# A nanobody against a Corynebacterium metallo-endopeptidase

The target is an ImmA/IrrE family metallo-endopeptidase from Corynebacterium, or possibly one domain of it.

Target sequence: MNLTHHDGGRKGYWHPASRTISTRRGLTIAEYKSTLTHEIAHAFHGDHYCHGHYKQRQERRADKWAANLLLSPRDVEEALIFNPYPAVAAYDLEVTQHLLETWLRTNHEKITTQPH

Starting nanobody, numbered sequentially rather than by an antibody scheme: QVQLVESGGGLVQAGGSLRLSCAASGFTVSSYNNHWYRQAPGKEREWVAAINKDGDDTHYADSVKGRFTISRDNAKNTVYLQMNSLKPEDTAVYYCNVRRFLLGYGFEDYWGQGTQVTVSA

This is the structural model for those sequences.
Amino acid sequence: MNLTHHDGGRKGYWHPASRTISTRRGLTIAEYKSTLTHEIAHAFHGDHYCHGHYKQRQERRADKWAANLLLSPRDVEEALIFNPYPAVAAYDLEVTQHLLETWLRTNHEKITTQPH
Amino acid sequence: QVQLVESGGGLVQAGGSLRLSCAASGFTVSSYNNHWYRQAPGKEREWVAAINKDGDDTHYADSVKGRFTISRDNAKNTVYLQMNSLKPEDTAVYYCNVRRFLLGYGFEDYWGQGTQVTVSA
């Protein structure tokens, strides 16, 4: 698996044929951790190019896998008790708001604190 | 020794302005996410504003959005809260917080002692 960087475009790419992950330069720490882990999910699952429903399933699986790797119920609950707004809790957890919201959609029963 | 000291609180009439300062010693504020909280008597502590450690993103509670501005001066190791168009419901003790996530251990927090803001009708 090869790691590289690029300018512009999407935050991250997975290239199945060359087994290469590329991340955009200039990402914040939260963006880089979330993006890199999402692309690693594609590498781990052996995802290939596809379209439509199959692509959406690959992306949902990659997001869920990355979210569960980077976030725990204890840390998410502590972040939300401290601040219930997902944008701020995500800062504090060093992930993107998108990744935190992905975690919440699939793990809400593991915590008692409600996000705003 | 690690310390956060808030200052700039006081009594002000509704519609007035105050600037709160939070001076840090013993650590660098830009290594942490910075928050302001407030607590009115008999109420739970309420988040007010945040600035991330990179300094490029800020967020505000809906109740203060458009009236309050969080900022940071790294050279003075100080976080500020500019409060404009103050209302009686802004009356509270205001607390400065710094927070970071430590992989494997969870969160590390430091809090100041608070500064009283009183807004008269």

All structures here are computer models, and all binding outcomes are predicted from them rather than measured.

## Position 99 and the CDR2 loop

Can the R99K variant out-bind the starting nanobody?

Prediction: No, it falls short. In the binder's CDR3, Arg99 rests against target Phe82 and forms a salt bridge with target Asp92. Lysine keeps only the Phe82 contact. Although still positive, it is shorter and lacks arginine's broad guanidinium tip, which may explain the missing bridge.

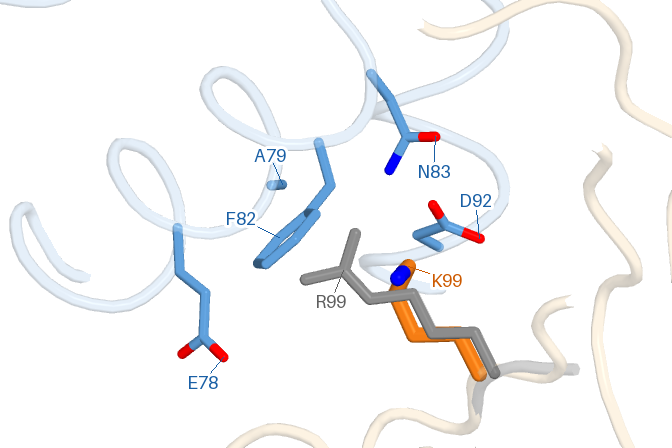
R99K near target Phe82 and Asp92, with the old side chain gray, the new one orange and target residues blue. Throughout, dashed lines are the polar contacts of just the one model drawn; the text counts only contacts that most of the models share.

How does binding shift, if at all, with T58I?

Prediction: It stays about level. Thr58 in CDR2 only grazes target Tyr91, and isoleucine finds no lasting partner. Elsewhere, binder Asn33 loses its hydrogen bonds to target Tyr91 and Asp92, while binder His35 and Ile51 gain contacts with that tyrosine. The parent sequence, meaning the best design so far, is unchanged.

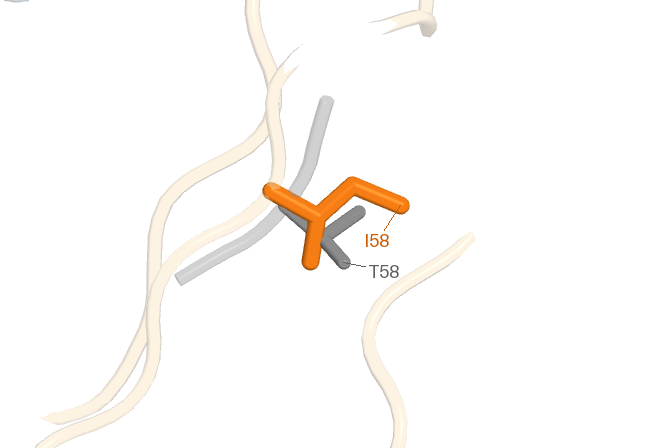
T58I, with the old binder overlaid on the new pose and no target residue near enough to draw.

True or false: with R99M, the binder no longer binds as well as the parent sequence.

Prediction: True, it binds far less well. The model cannot place this variant reliably. Methionine is long but uncharged, so it probably cannot replace arginine opposite target Asp92.

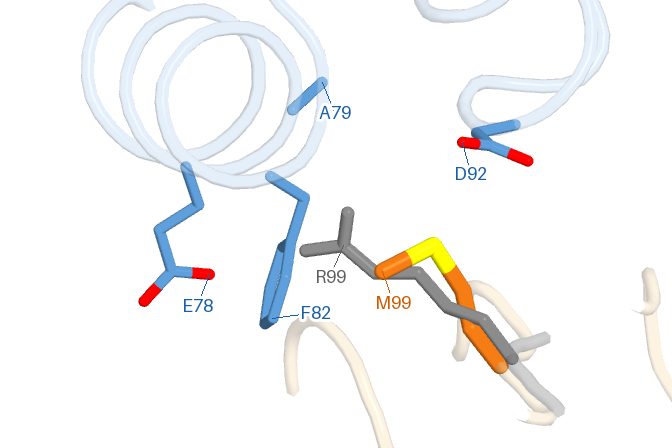
R99M with target Glu78, Ala79, Phe82 and Asp92.

Evaluate N52V/K53Y/F107H: better binder, worse binder or equivalent?

Prediction: Worse binder. In CDR2, Val52 touches target Tyr91 as asparagine did, while Tyr53 exchanges lysine's salt bridge to target Glu94 for a hydrogen bond and meets target Ile29. In CDR3, Phe107 lay against target Glu78, Ala79, Asp92 and Leu93, but the smaller, more polar histidine only brushes Glu78. Either the lost packing or the lost charge could be responsible.

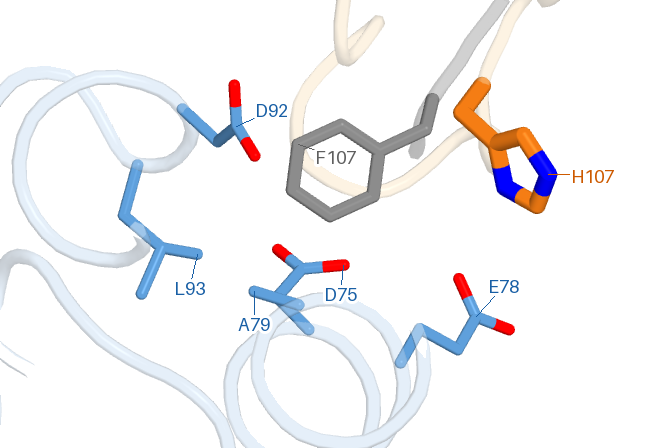
F107H with target Glu78, Ala79, Asp92 and Leu93.

Can N52Y/K53R/D54T out-bind the parent sequence?

Prediction: Yes, it can. Where Asn52 simply rested on target Tyr91, tyrosine also reaches target Ile29 and adds a backbone hydrogen bond to Tyr91. Arg53 preserves the bridge to target Glu94. Asp54 hardly met target Thr28, whereas threonine sits against Ile29. Covering more hydrophobic surface plausibly helps, though no single change can be credited. This variant becomes the parent sequence.

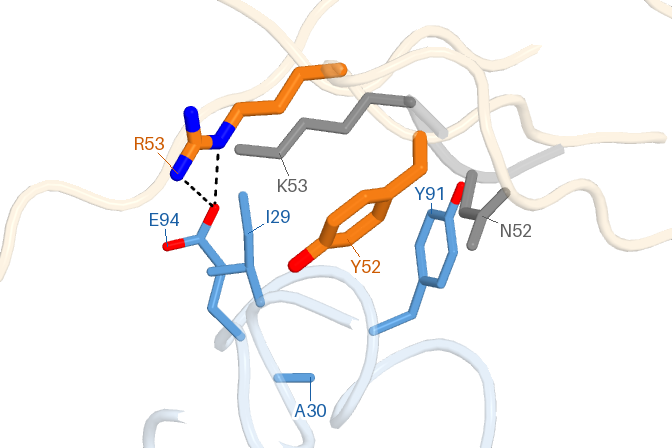
N52Y and K53R with target Ile29, Tyr91 and Glu94.

Which way, if any, does R99Y move binding?

Prediction: It moves sharply downward. No dependable pose emerges. A tyrosine ring might suit target Phe82, but it cannot reproduce the salt bridge from Arg99 to target Asp92.

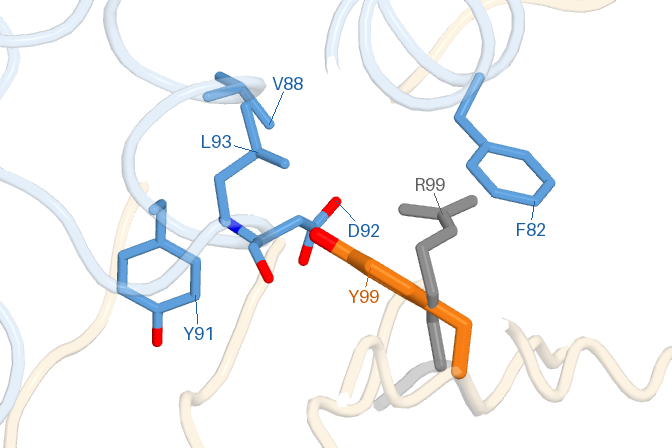
R99Y overlaid on the earlier design's pose, near target Phe82, Tyr91 and Asp92.

## Across the three CDRs

True or false: F101L leaves the binder less able to bind than the parent sequence.

Prediction: False; it binds better now. Leucine at this CDR3 position touches target Asp75 and Leu93, just as phenylalanine did. The difference appears further along the loop, where binder Gly104, Tyr105 and Gly106 all gain backbone hydrogen bonds to Asp75. The smaller side chain may let the loop settle against that helix. F101L is carried forward.

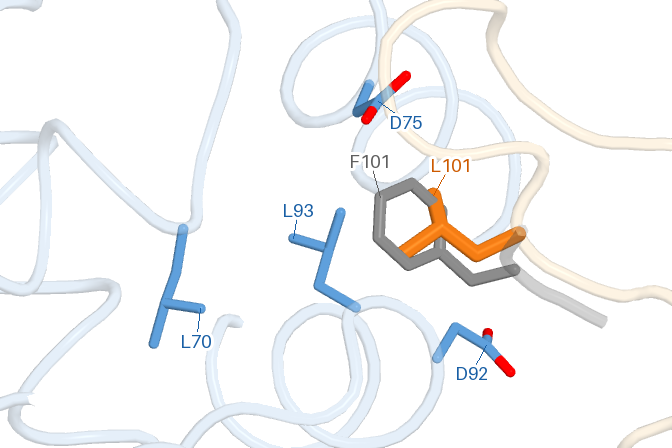
F101L with target Leu70, Asp75 and Leu93.

Is G106D a better binder, a worse binder or equivalent?

Prediction: Much worse binder. The backbone of Gly106 hydrogen-bonds to target Asp75, and with aspartate there the binder's placement becomes uncertain. Any side chain may crowd this spot, and a negative one could also be repelled by target Asp75 and Glu78.

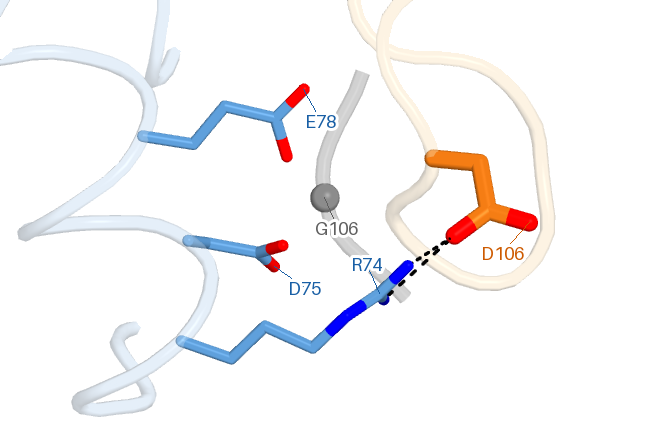
G106D with target Arg74, Asp75 and Glu78.

Can Y52F/R53P/L101Y out-bind the parent sequence?

Prediction: No, it falls far short. Of the tyrosine's contacts with target Ile29, Tyr91 and Glu94, Phe52 retains only the packing on Tyr91. Pro53 gives up the bridge to Glu94. Tyr101 keeps leucine's partners, adds a hydrogen bond to target Asp75 and reaches Glu94, but the whole pose moves. A disrupted CDR2 and renewed bulk at 101 are both plausible causes.

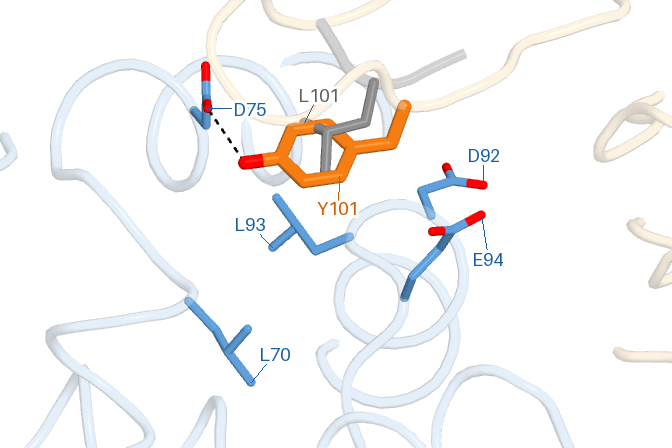
L101Y with target Asp75, Leu93 and Glu94.

What happens to binding with H35Y?

Prediction: It shifts downward. Tyrosine at this CDR1 position keeps histidine's hydrogen bond to target Asp92 and adds contact with target Val88. However, binder Asn33 loses its bond to Asp92, and binder Ile51 and Tyr52 lose their backbone bonds to target Tyr91. The larger ring seems to unsettle its neighbors.

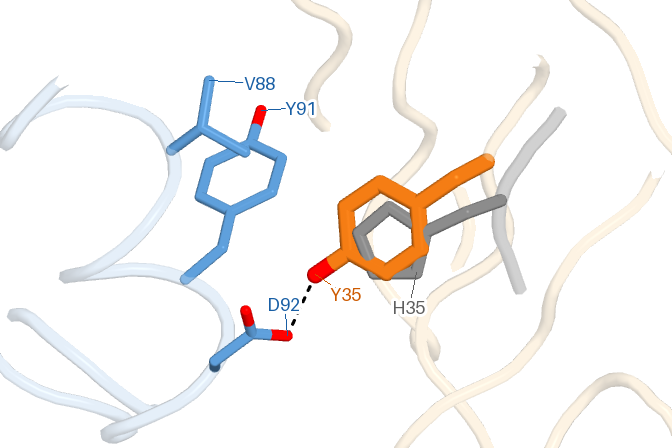
H35Y with target Val88, Tyr91 and Asp92.

## Along CDR3

True or false: with R99Q, the binder no longer matches the parent sequence.

Prediction: True, it binds much less well. The model finds no convincing arrangement. Glutamine can donate hydrogen bonds, but it probably lacks both the reach and the charge that arginine brings to target Asp92.

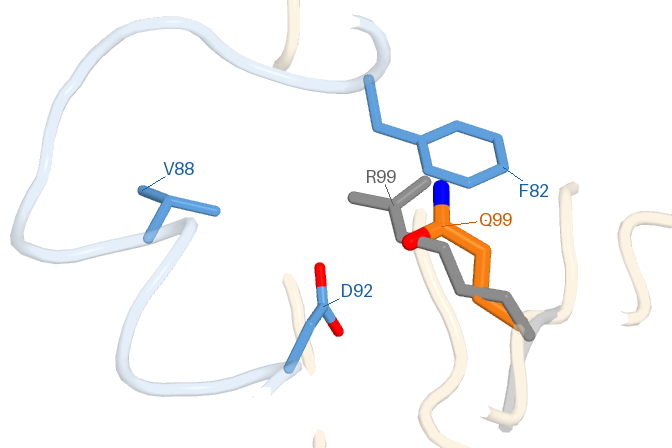
R99Q overlaid on the earlier design's pose, with target Phe82, Val88 and Asp92.

Evaluate R99Y again, now alongside Leu101: better, worse or equivalent?

Prediction: Far worse binder. Once more there is no trustworthy pose. The extra backbone bonds that came with Leu101 apparently cannot compensate for losing arginine's hold on target Phe82 and Asp92.

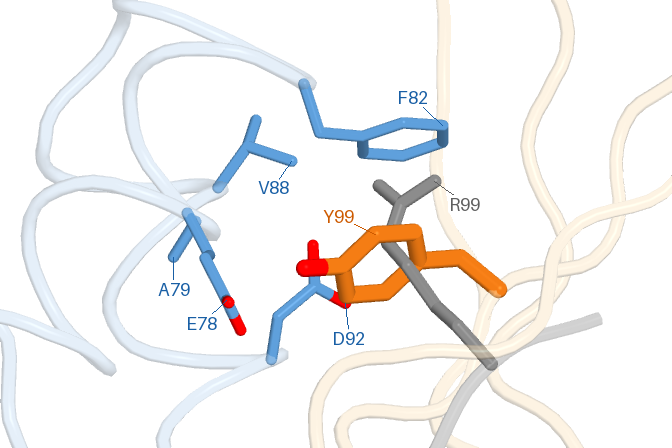
R99Y with target Glu78, Phe82 and Asp92.

Can L101I out-bind the parent sequence?

Prediction: No, it falls short. Isoleucine keeps leucine's contacts with target Asp75 and Leu93 and also touches target Glu94. Meanwhile, binder Asn33, Ile51 and Tyr52 lose contacts with target Tyr91. The two side chains are equal in size, so isoleucine's branch next to the backbone may be altering how the binder sits.

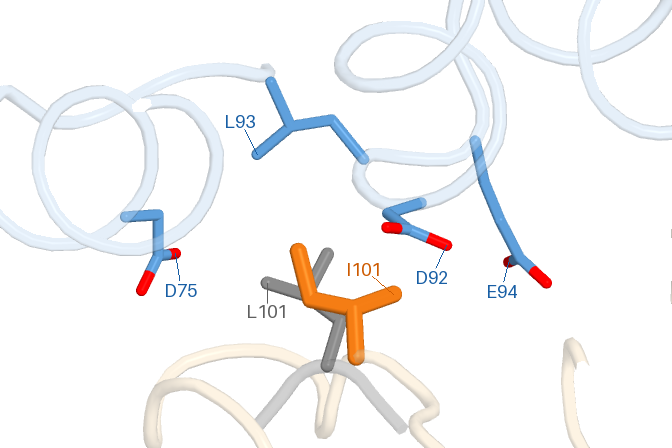
L101I with target Asp75, Leu93 and Glu94.

How does binding respond, if at all, to G106A?

Prediction: It shifts steeply downward. Ala106 loses glycine's backbone bond to target Asp75 and merely skims target Arg74. Binder Gly104 loses its bond to Asp75 too. Since even a methyl group does this, the aspartate result need not be about charge: the loop probably requires glycine's small size or backbone freedom.

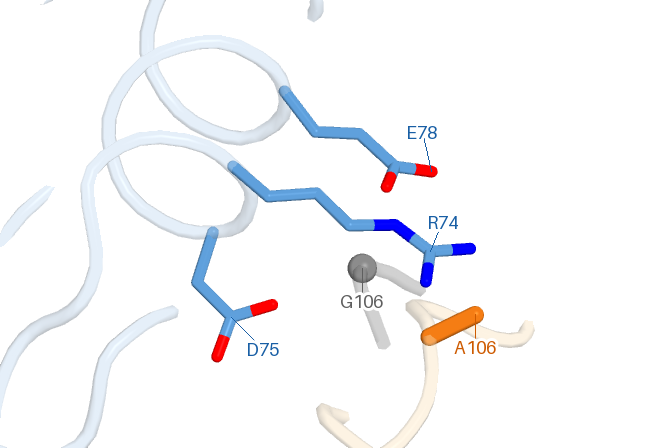
G106A with target Arg74, Asp75 and Glu78.

## CDR2 and the CDR3 loop

True or false: Y52F/T54G/R99Y binds less well than the parent sequence.

Prediction: True, and by a wide margin. The complex cannot be modeled with confidence. The changes remove the hydroxyl of Tyr52, the Thr54 side chain that meets target Ile29, and the arginine that pairs with target Asp92. R99Y alone has a similar effect, so little can be learned about the other two.

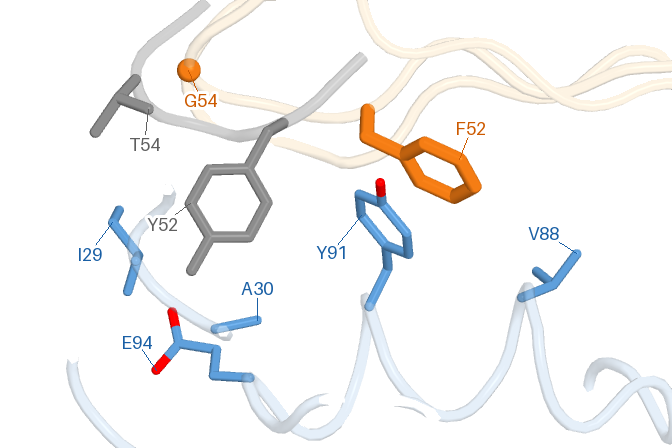
Y52F and T54G with target Ile29, Tyr91 and Glu94.

How does Y105V compare: better, worse or equivalent?

Prediction: Worse binder. Tyr105 forms backbone hydrogen bonds with target Arg74 and Asp75, and valine keeps only the first. Binder Gly104 and Gly106 also let go of Asp75, and binder Phe107 loses a backbone bond to target Glu78. Valine branches close to the backbone and may favor a different loop shape.

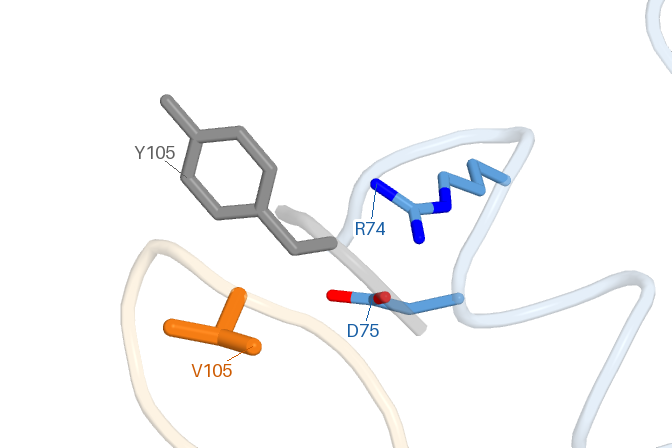
Y105V with target Arg74 and Asp75.

Can Y52P/G106E/D109E out-bind the parent sequence?

Prediction: No, it falls well short. No reliable pose is found. Proline removes the ring that lies against target Ile29 and Tyr91, Glu106 replaces the glycine bonded to target Asp75, and Glu109 lengthens an acidic side chain beside target Phe82. The earlier results at 106 make that change a likely contributor, though it is not isolated here.

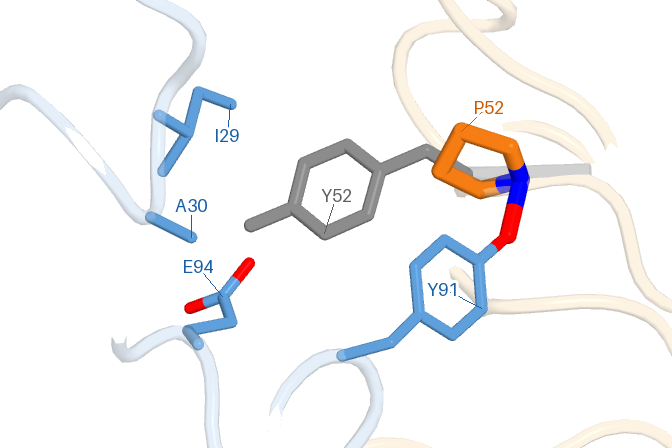
Y52P with target Ile29, Tyr91 and Glu94.

In which direction, if any, does R53K/G55N/D109V shift binding?

Prediction: It shifts upward. Lys53 maintains arginine's bridge to target Glu94, and Asn55 lightly touches target Thr28 where glycine had no steady partner. Val109 rests on target Phe82 as aspartate did, and a hydrophobic side chain plausibly suits that ring better. Binder Thr54 and Asp57 gain contacts with target Tyr91, while binder Asn33, Ala50 and Ile51 lose some. The benefit cannot be assigned to one change, and all three are carried forward.

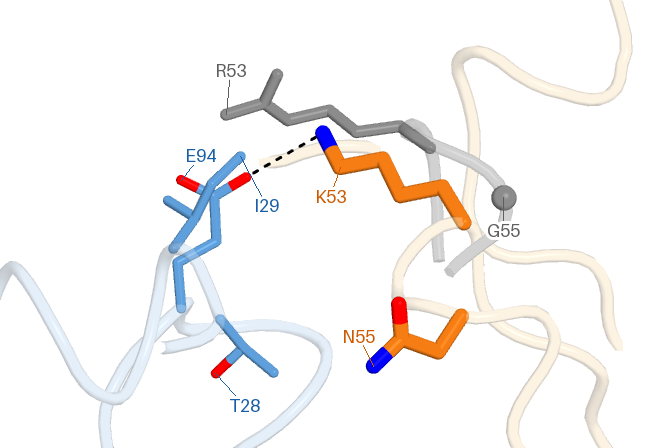
R53K and G55N with target Thr28, Ile29 and Glu94.

True or false: with Y105K, the binder no longer binds as well as the parent sequence.

Prediction: False; it binds about as well. Lysine shows none of tyrosine's steady backbone bonds to target Arg74 and Asp75, yet no losses appear at neighboring positions, unlike with valine. The shape of the loop may matter more than this residue's own contacts. The parent sequence keeps Tyr105.

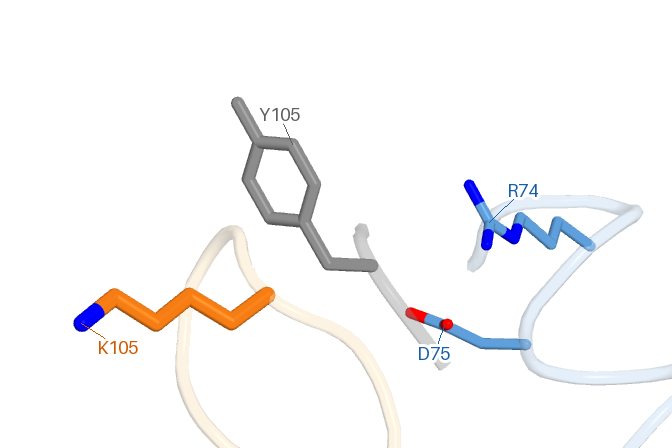
Y105K with target Arg74 and Asp75.

## The whole interface

The best design carries N52Y/D54T/G55N/F101L/D109V, with position 53 back at its original lysine. It has a confidently modeled interface and is predicted to bind far better than the starting nanobody.

Final sequence: QVQLVESGGGLVQAGGSLRLSCAASGFTVSSYNNHWYRQAPGKEREWVAAIYKTNDDTHYADSVKGRFTISRDNAKNTVYLQMNSLKPEDTAVYYCNVRRLLLGYGFEVYWGQGTQVTVSA

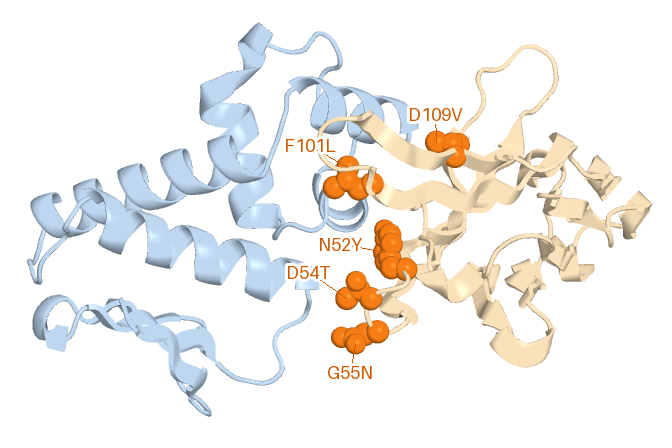
The final complex, with the target pale blue, the binder pale orange and side chains that differ from the start as orange spheres.

The predictions favor arginine at binder position 99, against target Phe82 and Asp92, over lysine, methionine, glutamine or tyrosine. They also favor a CDR3 backbone that hydrogen-bonds to target Arg74, Asp75 and Glu78, supported by leucine at 101 and glycine at 106. Phe107 and Val109 supply hydrophobic contact around target Phe82, although neither is tested alone.

Around target Tyr91, the favored binder offers Tyr52, Thr54, Asp57 and His59, while Asn33 hydrogen-bonds to both Tyr91 and Asp92. Position 53 holds a positive side chain, lysine or arginine, for target Glu94. In the framework, Tyr37 hydrogen-bonds to the backbone of target Phe82, and Trp47 lies against target Asn83 and Val88.

The models argue most strongly against replacing Arg99 or adding a side chain at 106. They also disfavor tyrosine at 35, phenylalanine or isoleucine at 101, and valine at 105.